User: The target is DNA-binding protein HU-beta from unclassified Ackermannviridae: MNRTDLIAAVAKETGNTQAVVEAVIKASEGKIAEALIAGENVQLVGFGTFKSTPKEATTARNPKTGEEVAVAATNRVTFSVSDALKERLKK

The starting antibody Fv, numbered sequentially along each chain: VH: EVKLVESGGGLGQPGGSLRLSCATSGFTFSKYDMNWARQPPGKALEWLGFILAKVFGGTTEYSASVKGRFTISRDNSQGILYLQMNTLRAEDSATYYCARLEGNEDGYWGQGTSVTVSS VL: DVLMTQTPLSLPVSLGDQASISCRFSQSLLDSEEIQDLEWYLQKSGQSPKLLIYKVSNLASGVPDRFSGSGSGTDFTLKISRVEAEDLGVYYCFQLHTIPLTFGGGTKLEIK

Predicted structure:
Amino acid sequence: MNRTDLIAAVAKETGNTQAVVEAVIKASEGKIAEALIAGENVQLVGFGTFKSTPKEATTARNPKTGEEVAVAATNRVTFSVSDALKERLKK
Amino acid sequence: EVKLVESGGGLGQPGGSLRLSCATSGFTFSKYDMNWARQPPGKALEWLGFILAKVFGGTTEYSASVKGRFTISRDNSQGILYLQMNTLRAEDSATYYCARLEGNEDGYWGQGTSVTVSS
Amino acid sequence: DVLMTQTPLSLPVSLGDQASISCRFSQSLLDSEEIQDLEWYLQKSGQSPKLLIYKVSNLASGVPDRFSGSGSGTDFTLKISRVEAEDLGVYYCFQLHTIPLTFGGGTKLEIK
């Protein structure tokens, strides 16, 4: 299922036009991204949680060459599935 | 009866501003997405943008021709849709329509308000 | 942006003729989904647009059944089985499938 398929499915279920659904999904993604960039989590009860964890700048060693390389500071993002969704997946 | 009535049209100057209003009645305004469109004299209709229903927090989208110059807003308590037109250009001369476009059997348009931007 | 090409630009007819108007989307702007949010409007001289057809083929309220819409993929057609004087004006296709929403260039239906 790609983005276009998701938009079509939601539009059909809700009775909205695809353009309206596209606008809502785009806005939702933008707000989620803004929160994660700010280091905030996004919890969607019954679905899952996007977690943003700051990672400081550091160095790592190339295991093949032994050379140290710089690793820039970043935010690590992970998604944790809710217990409710995990239970539904067992069927 | 659904009614849409545009106002605020008239003469504008290049680089100036105008604010159009669309007074609505006959429906629960806050529940509906609202649109602006325009038609230059003798030319095709052009969609300008929409603002989504109250539940979607005032999400807006615009055509490239007006993005950054025009702003759509709504007053859900009074049932009024607005179009703020900044940095006017001669090509903005047109009849401006507000519309409630559902993608279903309903499509409601106002009668339009004329905007002329003198050169 | 979705590019829509509406043809013809002008359609002279005699009363009672069948009329056919075409609207085509750019294939390069559309991917896997069929367009369903396509409308047809009639705008008579000095009036606001009025909805004729929604979702490709459904008649809007109060629209006579001599109007019909059809099409799939990127090609859509409005047909009028027997043109009447009240059908004269400019016809527009309009898509609500993707942002920005767009109108076709219009087709003027006129006598002769």
């Amino acid at each position: 299922m790609n983005r276009t398929d998701l938009i079509a499915a939601v539009a059909k279920e809700t009775g909205n036009t695809q353009a309206v659904v596209e606008a809502v999904i785009k806005a939702s993604e933008g707000k989620i991204a803004e929160a994660l960039i700010a280091g905030e989590n996004v919890q969607l009860v019954g679905f899952g949680t996007f977690k943003s964890t700051p990672k400081e700048a550091t160095t790592a060693r190339n295991p093949k060459t032994g050379e140290e390389v710089a690793v820039a500071a970043t935010n690590r993002v992970t998604f944790s599935v809710s217990d409710a969704l995990k239970e539904r997946l067992k069927k | 009866e659904v009614k849409l009535v545009e106002s605020g049209g008239g003469l504008g100057q290049p680089g100036g501003s105008l604010r159009l209003s669309c007074a609505t009645s006959g429906f629960t305004f806050s529940k509906y997405d609202m649109n602006w469109a325009r038609q230059p004299p003798g030319k095709a209709l052009e969609w300008l943008g929409f603002i989504l229903a109250k539940v979607f927090g005032g999400t807006t989208e615009y055509s490239a021709s007006v993005k950054g110059r025009f702003t759509i807003s709504r007053d859900n308590s009074q049932g009024i849709l607005y179009l703020q037109m900044n940095t006017l250009r001669a090509e903005d001369s047109a009849t401006y329509y507000c519309a409630r476009l559902e993608g279903n059997e309903d499509g409601y348009w106002g009668q339009g308000t004329s905007v002329t931007v003198s050169s | 942006d979705v590019l829509m090409t509406q043809t013809p630009l002008s359609l002279p007819v005699s009363l009672g003729d069948q009329a056919s108007i075409s609207c085509r989307f750019s294939q390069s702007l559309l991917d896997s989904e069929e367009i369903q949010d396509l409308e047809w409007y009639l705008q008579k001289s000095g009036q606001s647009p009025k909805l004729l057809i929604y979702k490709v083929s459904n008649l809007a309220s109060g629209v006579p059944d001599r109007f019909s819409g059809s099409g799939s993929g990127t090609d859509f057609t409005l047909k009028i089985s027997r043109v009447e004087a009240e059908d004269l004006g400019v016809y527009y296709c309009f898509q609500l499938h993707t942002i920005p929403l767009t109108f076709g260039g219009g087709t003027k239906l006129e006598i002769k």

Model: All structures and binding outcomes here are computed, not measured.

User: What is the expected effect of light-chain S32P + L96V?

Model: Much weaker predicted binding. Light-chain S32 has no stable contact, while L96 rests on target T17 and hydrogen-bonds backbone to backbone with target A19. The variant has no reliable pose, leaving the cause open.

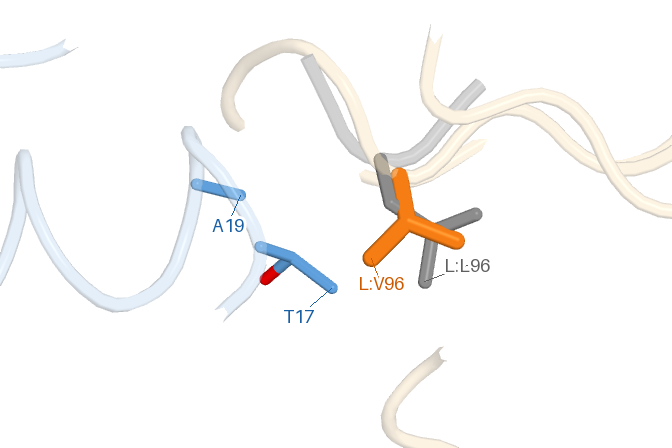
Light-chain L96V by target T17 and A19, with old side chain gray, new orange and target blue. Here and below, any dashes link polar atoms that lie close in one sampled model; a bond that most other predictions lack is treated as absent in the text.

User: Does light-chain L29S + E33V + I99L improve binding?

Model: No, it's predicted to be roughly neutral. Light-chain position 29 makes no lasting contact, V33 adds target A8 to T4, and L99 keeps isoleucine's contacts with target A19, E22 and A23.

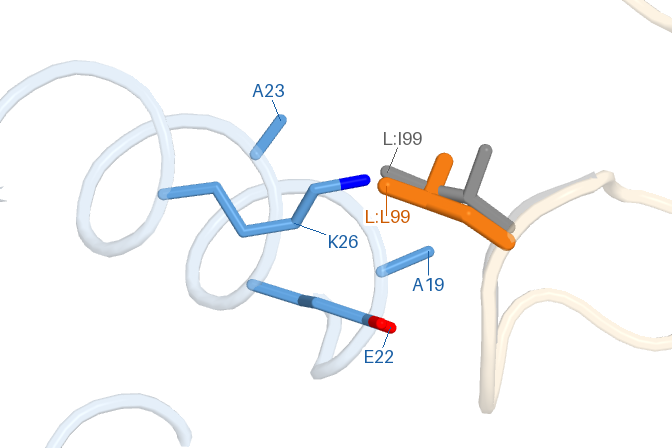
Light-chain I99L by target A19, E22, A23 and K26.

User: What is the net effect of heavy-chain D33W + F50Y + F56L with light-chain L96I?

Model: A large predicted loss, with no dependable pose. In the template, heavy-chain F50 and F56 cover target V20, A23 and V24. Disturbing that nonpolar patch may hurt, but no substitution is isolated.

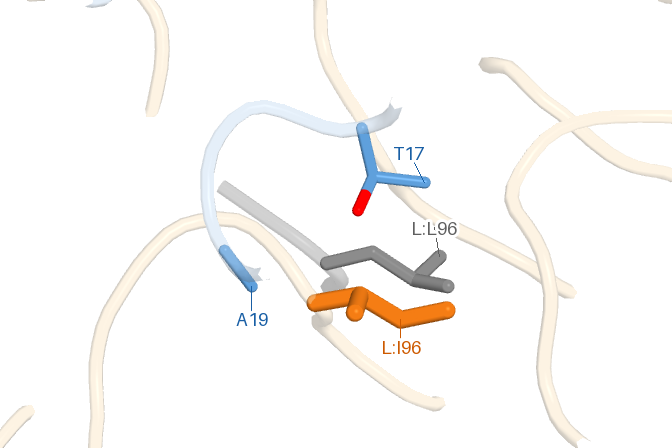
Light-chain L96I by target T17 and A19.

User: What should heavy-chain T59L with light-chain I99L do?

Model: Little change is expected. Heavy-chain T59 grazes target A23 and A27; leucine packs against both and V24, without evident benefit. Light-chain L99 again preserves the contacts.

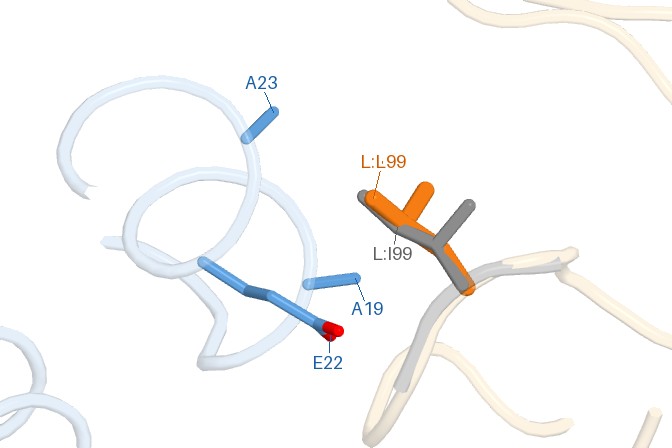
Light-chain I99L by target A19, E22 and A23.

User: Does heavy-chain G103L with light-chain E33F + D37N help?

Model: No, predicted binding is far worse, and the pose uncertain. Light-chain D37 normally hydrogen-bonds to the target's Q18 backbone, and heavy-chain G103 skims target T17. Altering that bond or crowding this spot could be responsible.

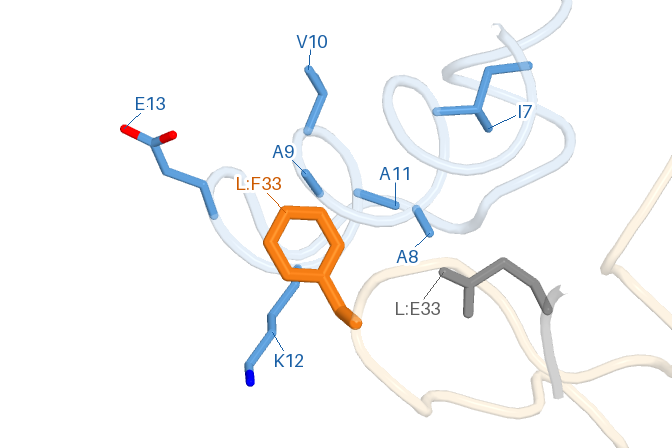
Light-chain E33F, overlaid on the template's pose, by target residues I7 to E13.

User: What is the net result of heavy-chain D33Y + G103A with light-chain I99M + L101Q?

Model: A large predicted loss, without a trustworthy pose. Heavy-chain D33 and G103 and light-chain L101 only brush target V20, T17 and A19 respectively, so added bulk or polarity may fit poorly.

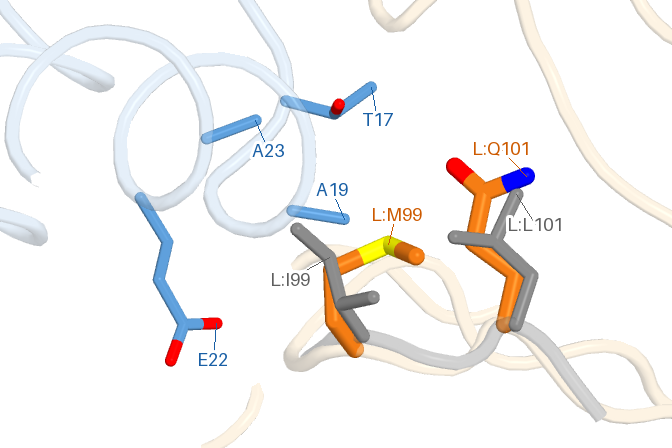
Light-chain I99M + L101Q by target T17, A19, E22 and A23.

User: What do you expect from heavy-chain F50W + T59I with light-chain I99E + L101I?

Model: Sharply diminished predicted binding, with no settled pose. Light-chain E99 would bring negative charge beside target E22, and heavy-chain W50 might crowd target V20 and A23.

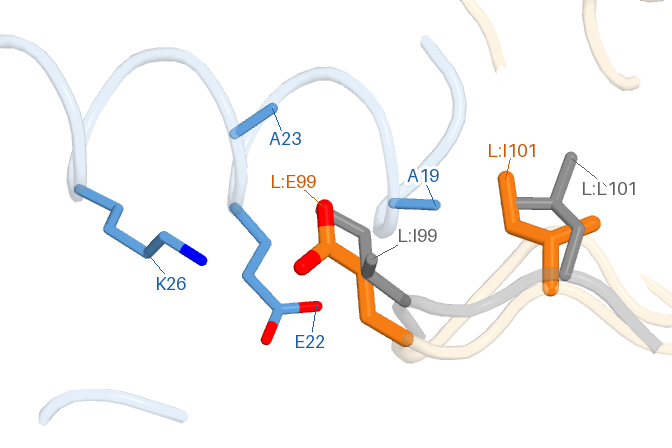
Light-chain I99E + L101I, overlaid on the template's pose, by target A19, E22, A23 and K26.

User: Is heavy-chain G103Q with light-chain E33V an improvement?

Model: No, predicted binding is worse, and the pose unresolved. Light-chain E33V is tolerated in round two, so suspicion falls on replacing the small heavy-chain glycine beside target T17.

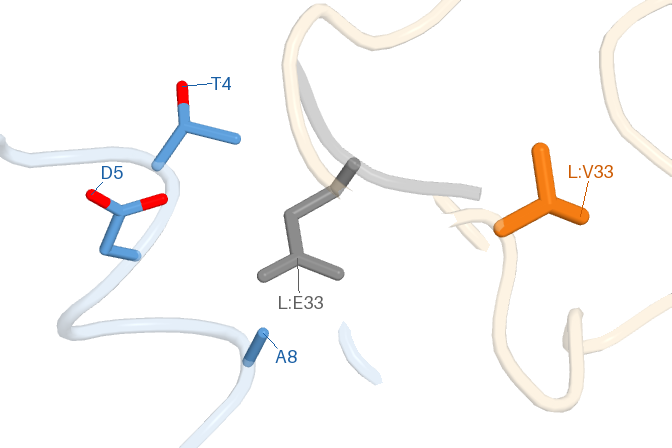
Light-chain E33V, overlaid on the template's pose, by target T4, D5 and A8.

User: On balance, what does heavy-chain F56L + T59N with light-chain D37T + I99L do?

Model: It brings a large predicted loss and no reliable pose. Light-chain I99L is tolerated earlier; likelier causes include losing the heavy-chain ring on target V24 or light-chain D37's bond to target Q18.

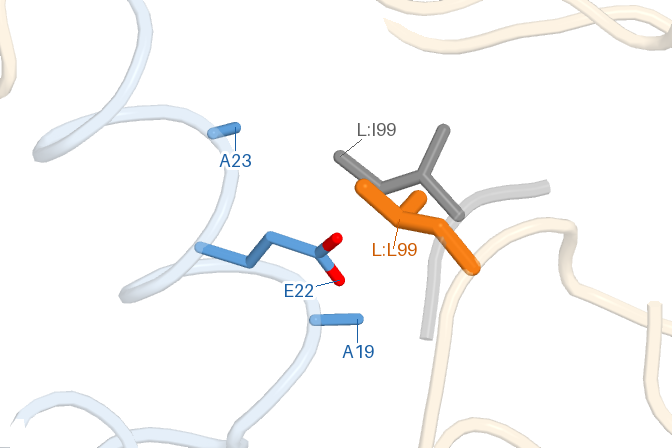
Light-chain I99L by target A19, E22 and A23.

User: What effect should light-chain E33P + L96A have?

Model: Essentially none is expected. Light-chain P33 touches target T4 and A8, and A96 retains the contacts with target T17 and A19, suggesting leucine's bulk is dispensable. Light-chain L101 gains packing on target A19 as H97 loses its backbone bond there.

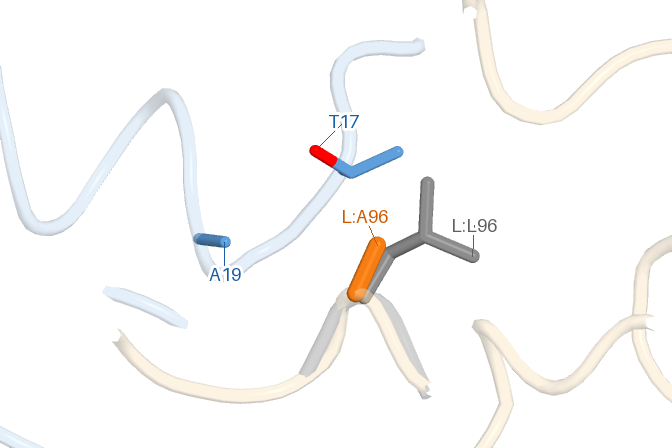
Light-chain L96A by target T17 and A19.

User: Does heavy-chain D33T with light-chain L96R improve binding?

Model: No, predicted binding worsens, with no clear pose. Long, charged arginine may not suit the site beside target T17 and A19, though the threonine near target V20 could contribute.

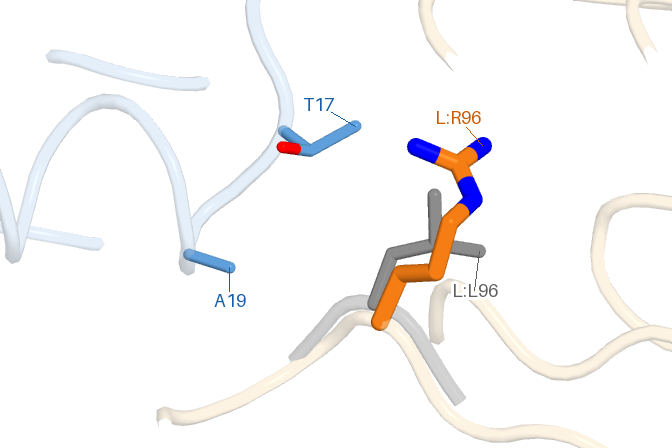
Light-chain L96R by target T17 and A19.

User: What is the net effect of light-chain L96P + T98S + I99L?

Model: A large predicted loss, and no dependable pose. Proline could distort this CDR-L3 loop, whose backbone binds target A19, while serine may alter light-chain T98's hydrogen bond to target E22.

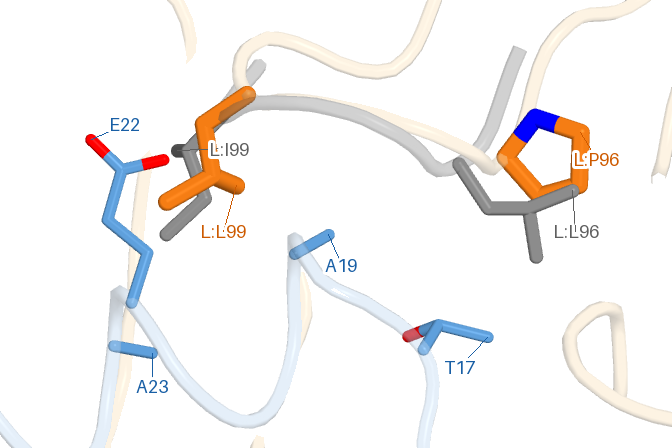
Light-chain L96P + I99L by target T17, A19, E22 and A23.

User: What is expected of light-chain H97Y + I99N?

Model: Enhanced predicted binding, so this becomes the template. Light-chain Y97 keeps the backbone bond to target A19 and adds packing on Q18. Light-chain N99 trades nonpolar packing for new hydrogen bonds to target E22 and the A19 backbone, suggesting this site suits an amide. Light-chain Q36 also engages target Q18.

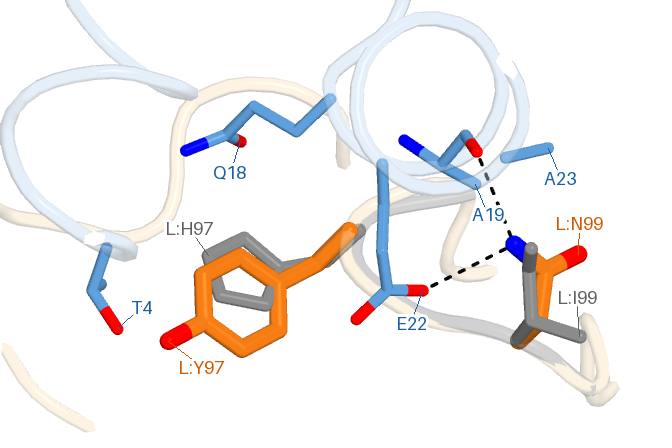
Light-chain H97Y + I99N by target T4, Q18, A19, E22 and A23.

User: Does heavy-chain D33N + T59V with light-chain I35V help?

Model: Yes, predicted binding improves, and all three carry forward. Heavy-chain V59 packs on target A23 and A27, a nonpolar match, while N33 still only grazes target V20. Light-chain V35's backbone bonds to target Q18 as Q36 lets go, and light-chain D31 and E33 gain target A8 and A9 respectively. The credit cannot be divided.

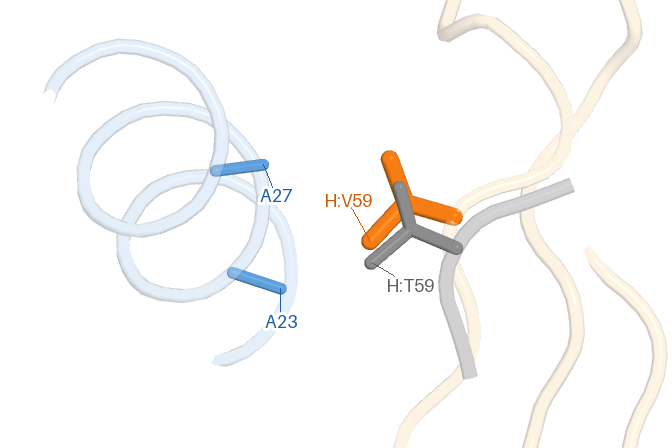
Heavy-chain T59V by target A23 and A27.

User: What is the net result of heavy-chain F56Y with light-chain L96P?

Model: A predicted loss. Heavy-chain Y56 gains a hydrogen bond to target N16 and keeps V24, but leaves V20. Light-chain P96 loses the backbone bond to target A19, again suggesting a distorted loop, and light-chain contacts with target A8 and A9 disappear.

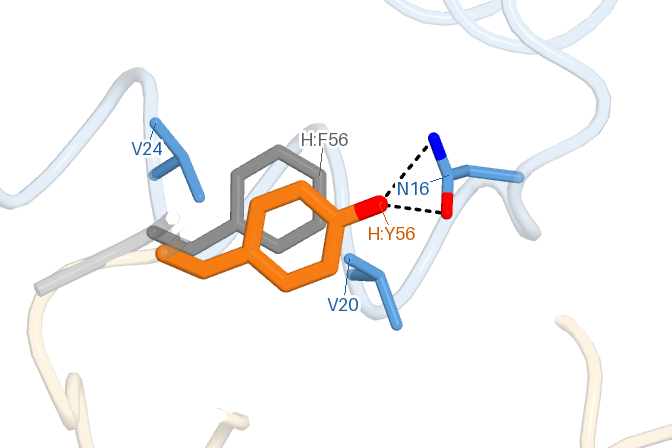
Heavy-chain F56Y by target N16, V20 and V24.

User: What should heavy-chain G107A with light-chain L29S + E33V + Q36F do?

Model: It is expected to enhance binding and becomes the template. Light-chain Q36 has no stable contact, whereas F36 lies against target A8, A11, K12 and Q18, its backbone bonding to Q18. Light-chain V33 leaves the interface, and E34 takes over the salt bridge to target K12. The other two positions stay out of contact. The ring plausibly drives the gain, though it is never tested alone.

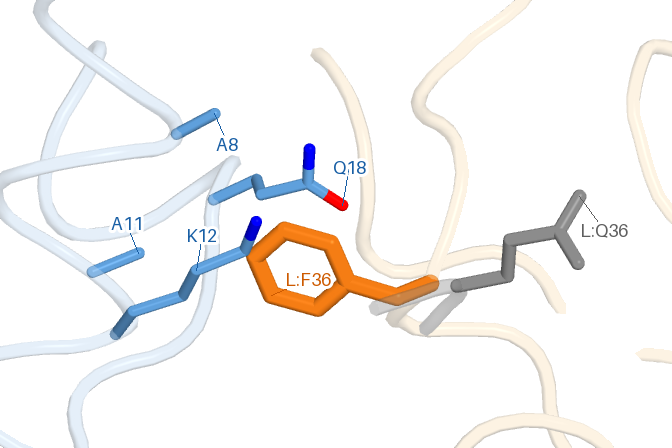
Light-chain Q36F by target A8, A11, K12 and Q18.

User: Does heavy-chain L52Y + V59F improve binding?

Model: No, predicted binding is worse. Heavy-chain Y52 adds target A23 and a hydrogen bond to the V20 backbone, while F59 shifts from target A27 to A23. Heavy-chain F50 loses target A23 and light-chain L101 loses A19, so the larger rings may displace their neighbors.

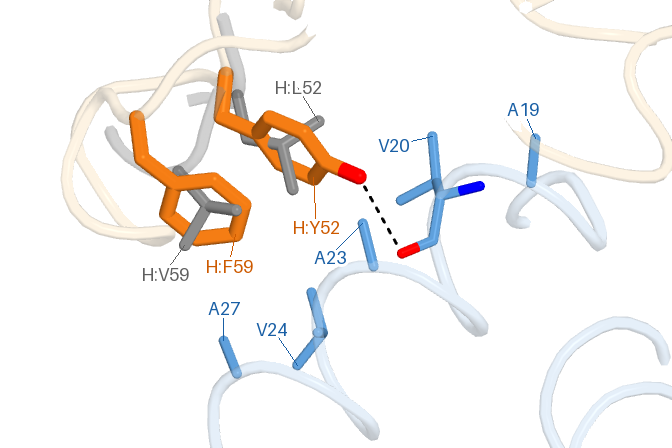
Heavy-chain L52Y + V59F by target A19, V20, A23, V24 and A27.

User: What is the net effect of light-chain V35I + Y97K + N99V?

Model: A predicted loss. Light-chain K97 keeps target Q18 and A19 but loses T4, and V99 cannot make asparagine's side-chain hydrogen bonds to target A19 and E22. Both plausibly matter, while light-chain position 35 skims target Q18 either way.

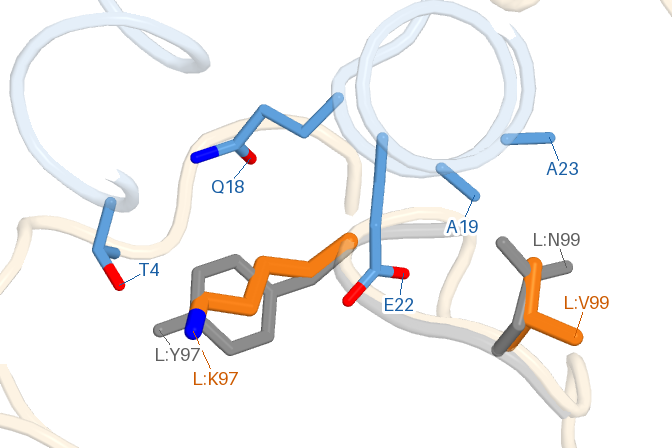
Light-chain Y97K + N99V by target T4, Q18, A19, E22 and A23.

User: Which design is best overall?

Model: The round sixteen template, with a confident modelled interface and far better predicted binding than the start. It carries heavy-chain D33N + T59V + G107A and light-chain L29S + E33V + I35V + Q36F + H97Y + I99N.

Its sequence is: VH: EVKLVESGGGLGQPGGSLRLSCATSGFTFSKYNMNWARQPPGKALEWLGFILAKVFGGVTEYSASVKGRFTISRDNSQGILYLQMNTLRAEDSATYYCARLEGNEDAYWGQGTSVTVSS VL: DVLMTQTPLSLPVSLGDQASISCRFSQSSLDSVEVFDLEWYLQKSGQSPKLLIYKVSNLASGVPDRFSGSGSGTDFTLKISRVEAEDLGVYYCFQLYTNPLTFGGGTKLEIK

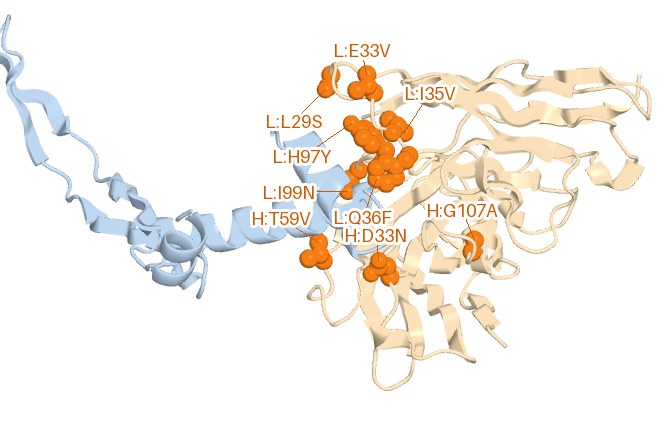
The final complex, target pale blue and binder pale orange, with substituted side chains as orange spheres.

User: What does this target want from a binder?

Model: The predictions favor nonpolar heavy-chain F50, L52, F56 and V59 along the target helix bearing V20, A23, V24 and A27. On the light chain, they favor aromatic F36 and Y97 around target Q18, acidic E34 opposite target K12, and D37 bonding to the target's Q18 backbone. The backbones of light-chain positions 96 and 97 hold target A19, while polar T98 and N99 hydrogen-bond to target E22.

They disfavor larger rings at heavy-chain 50, 52 and 59, replacing heavy-chain F56, G103 or light-chain D37, and proline or arginine at light-chain 96. These cautions are tentative, since each comes from combined substitutions.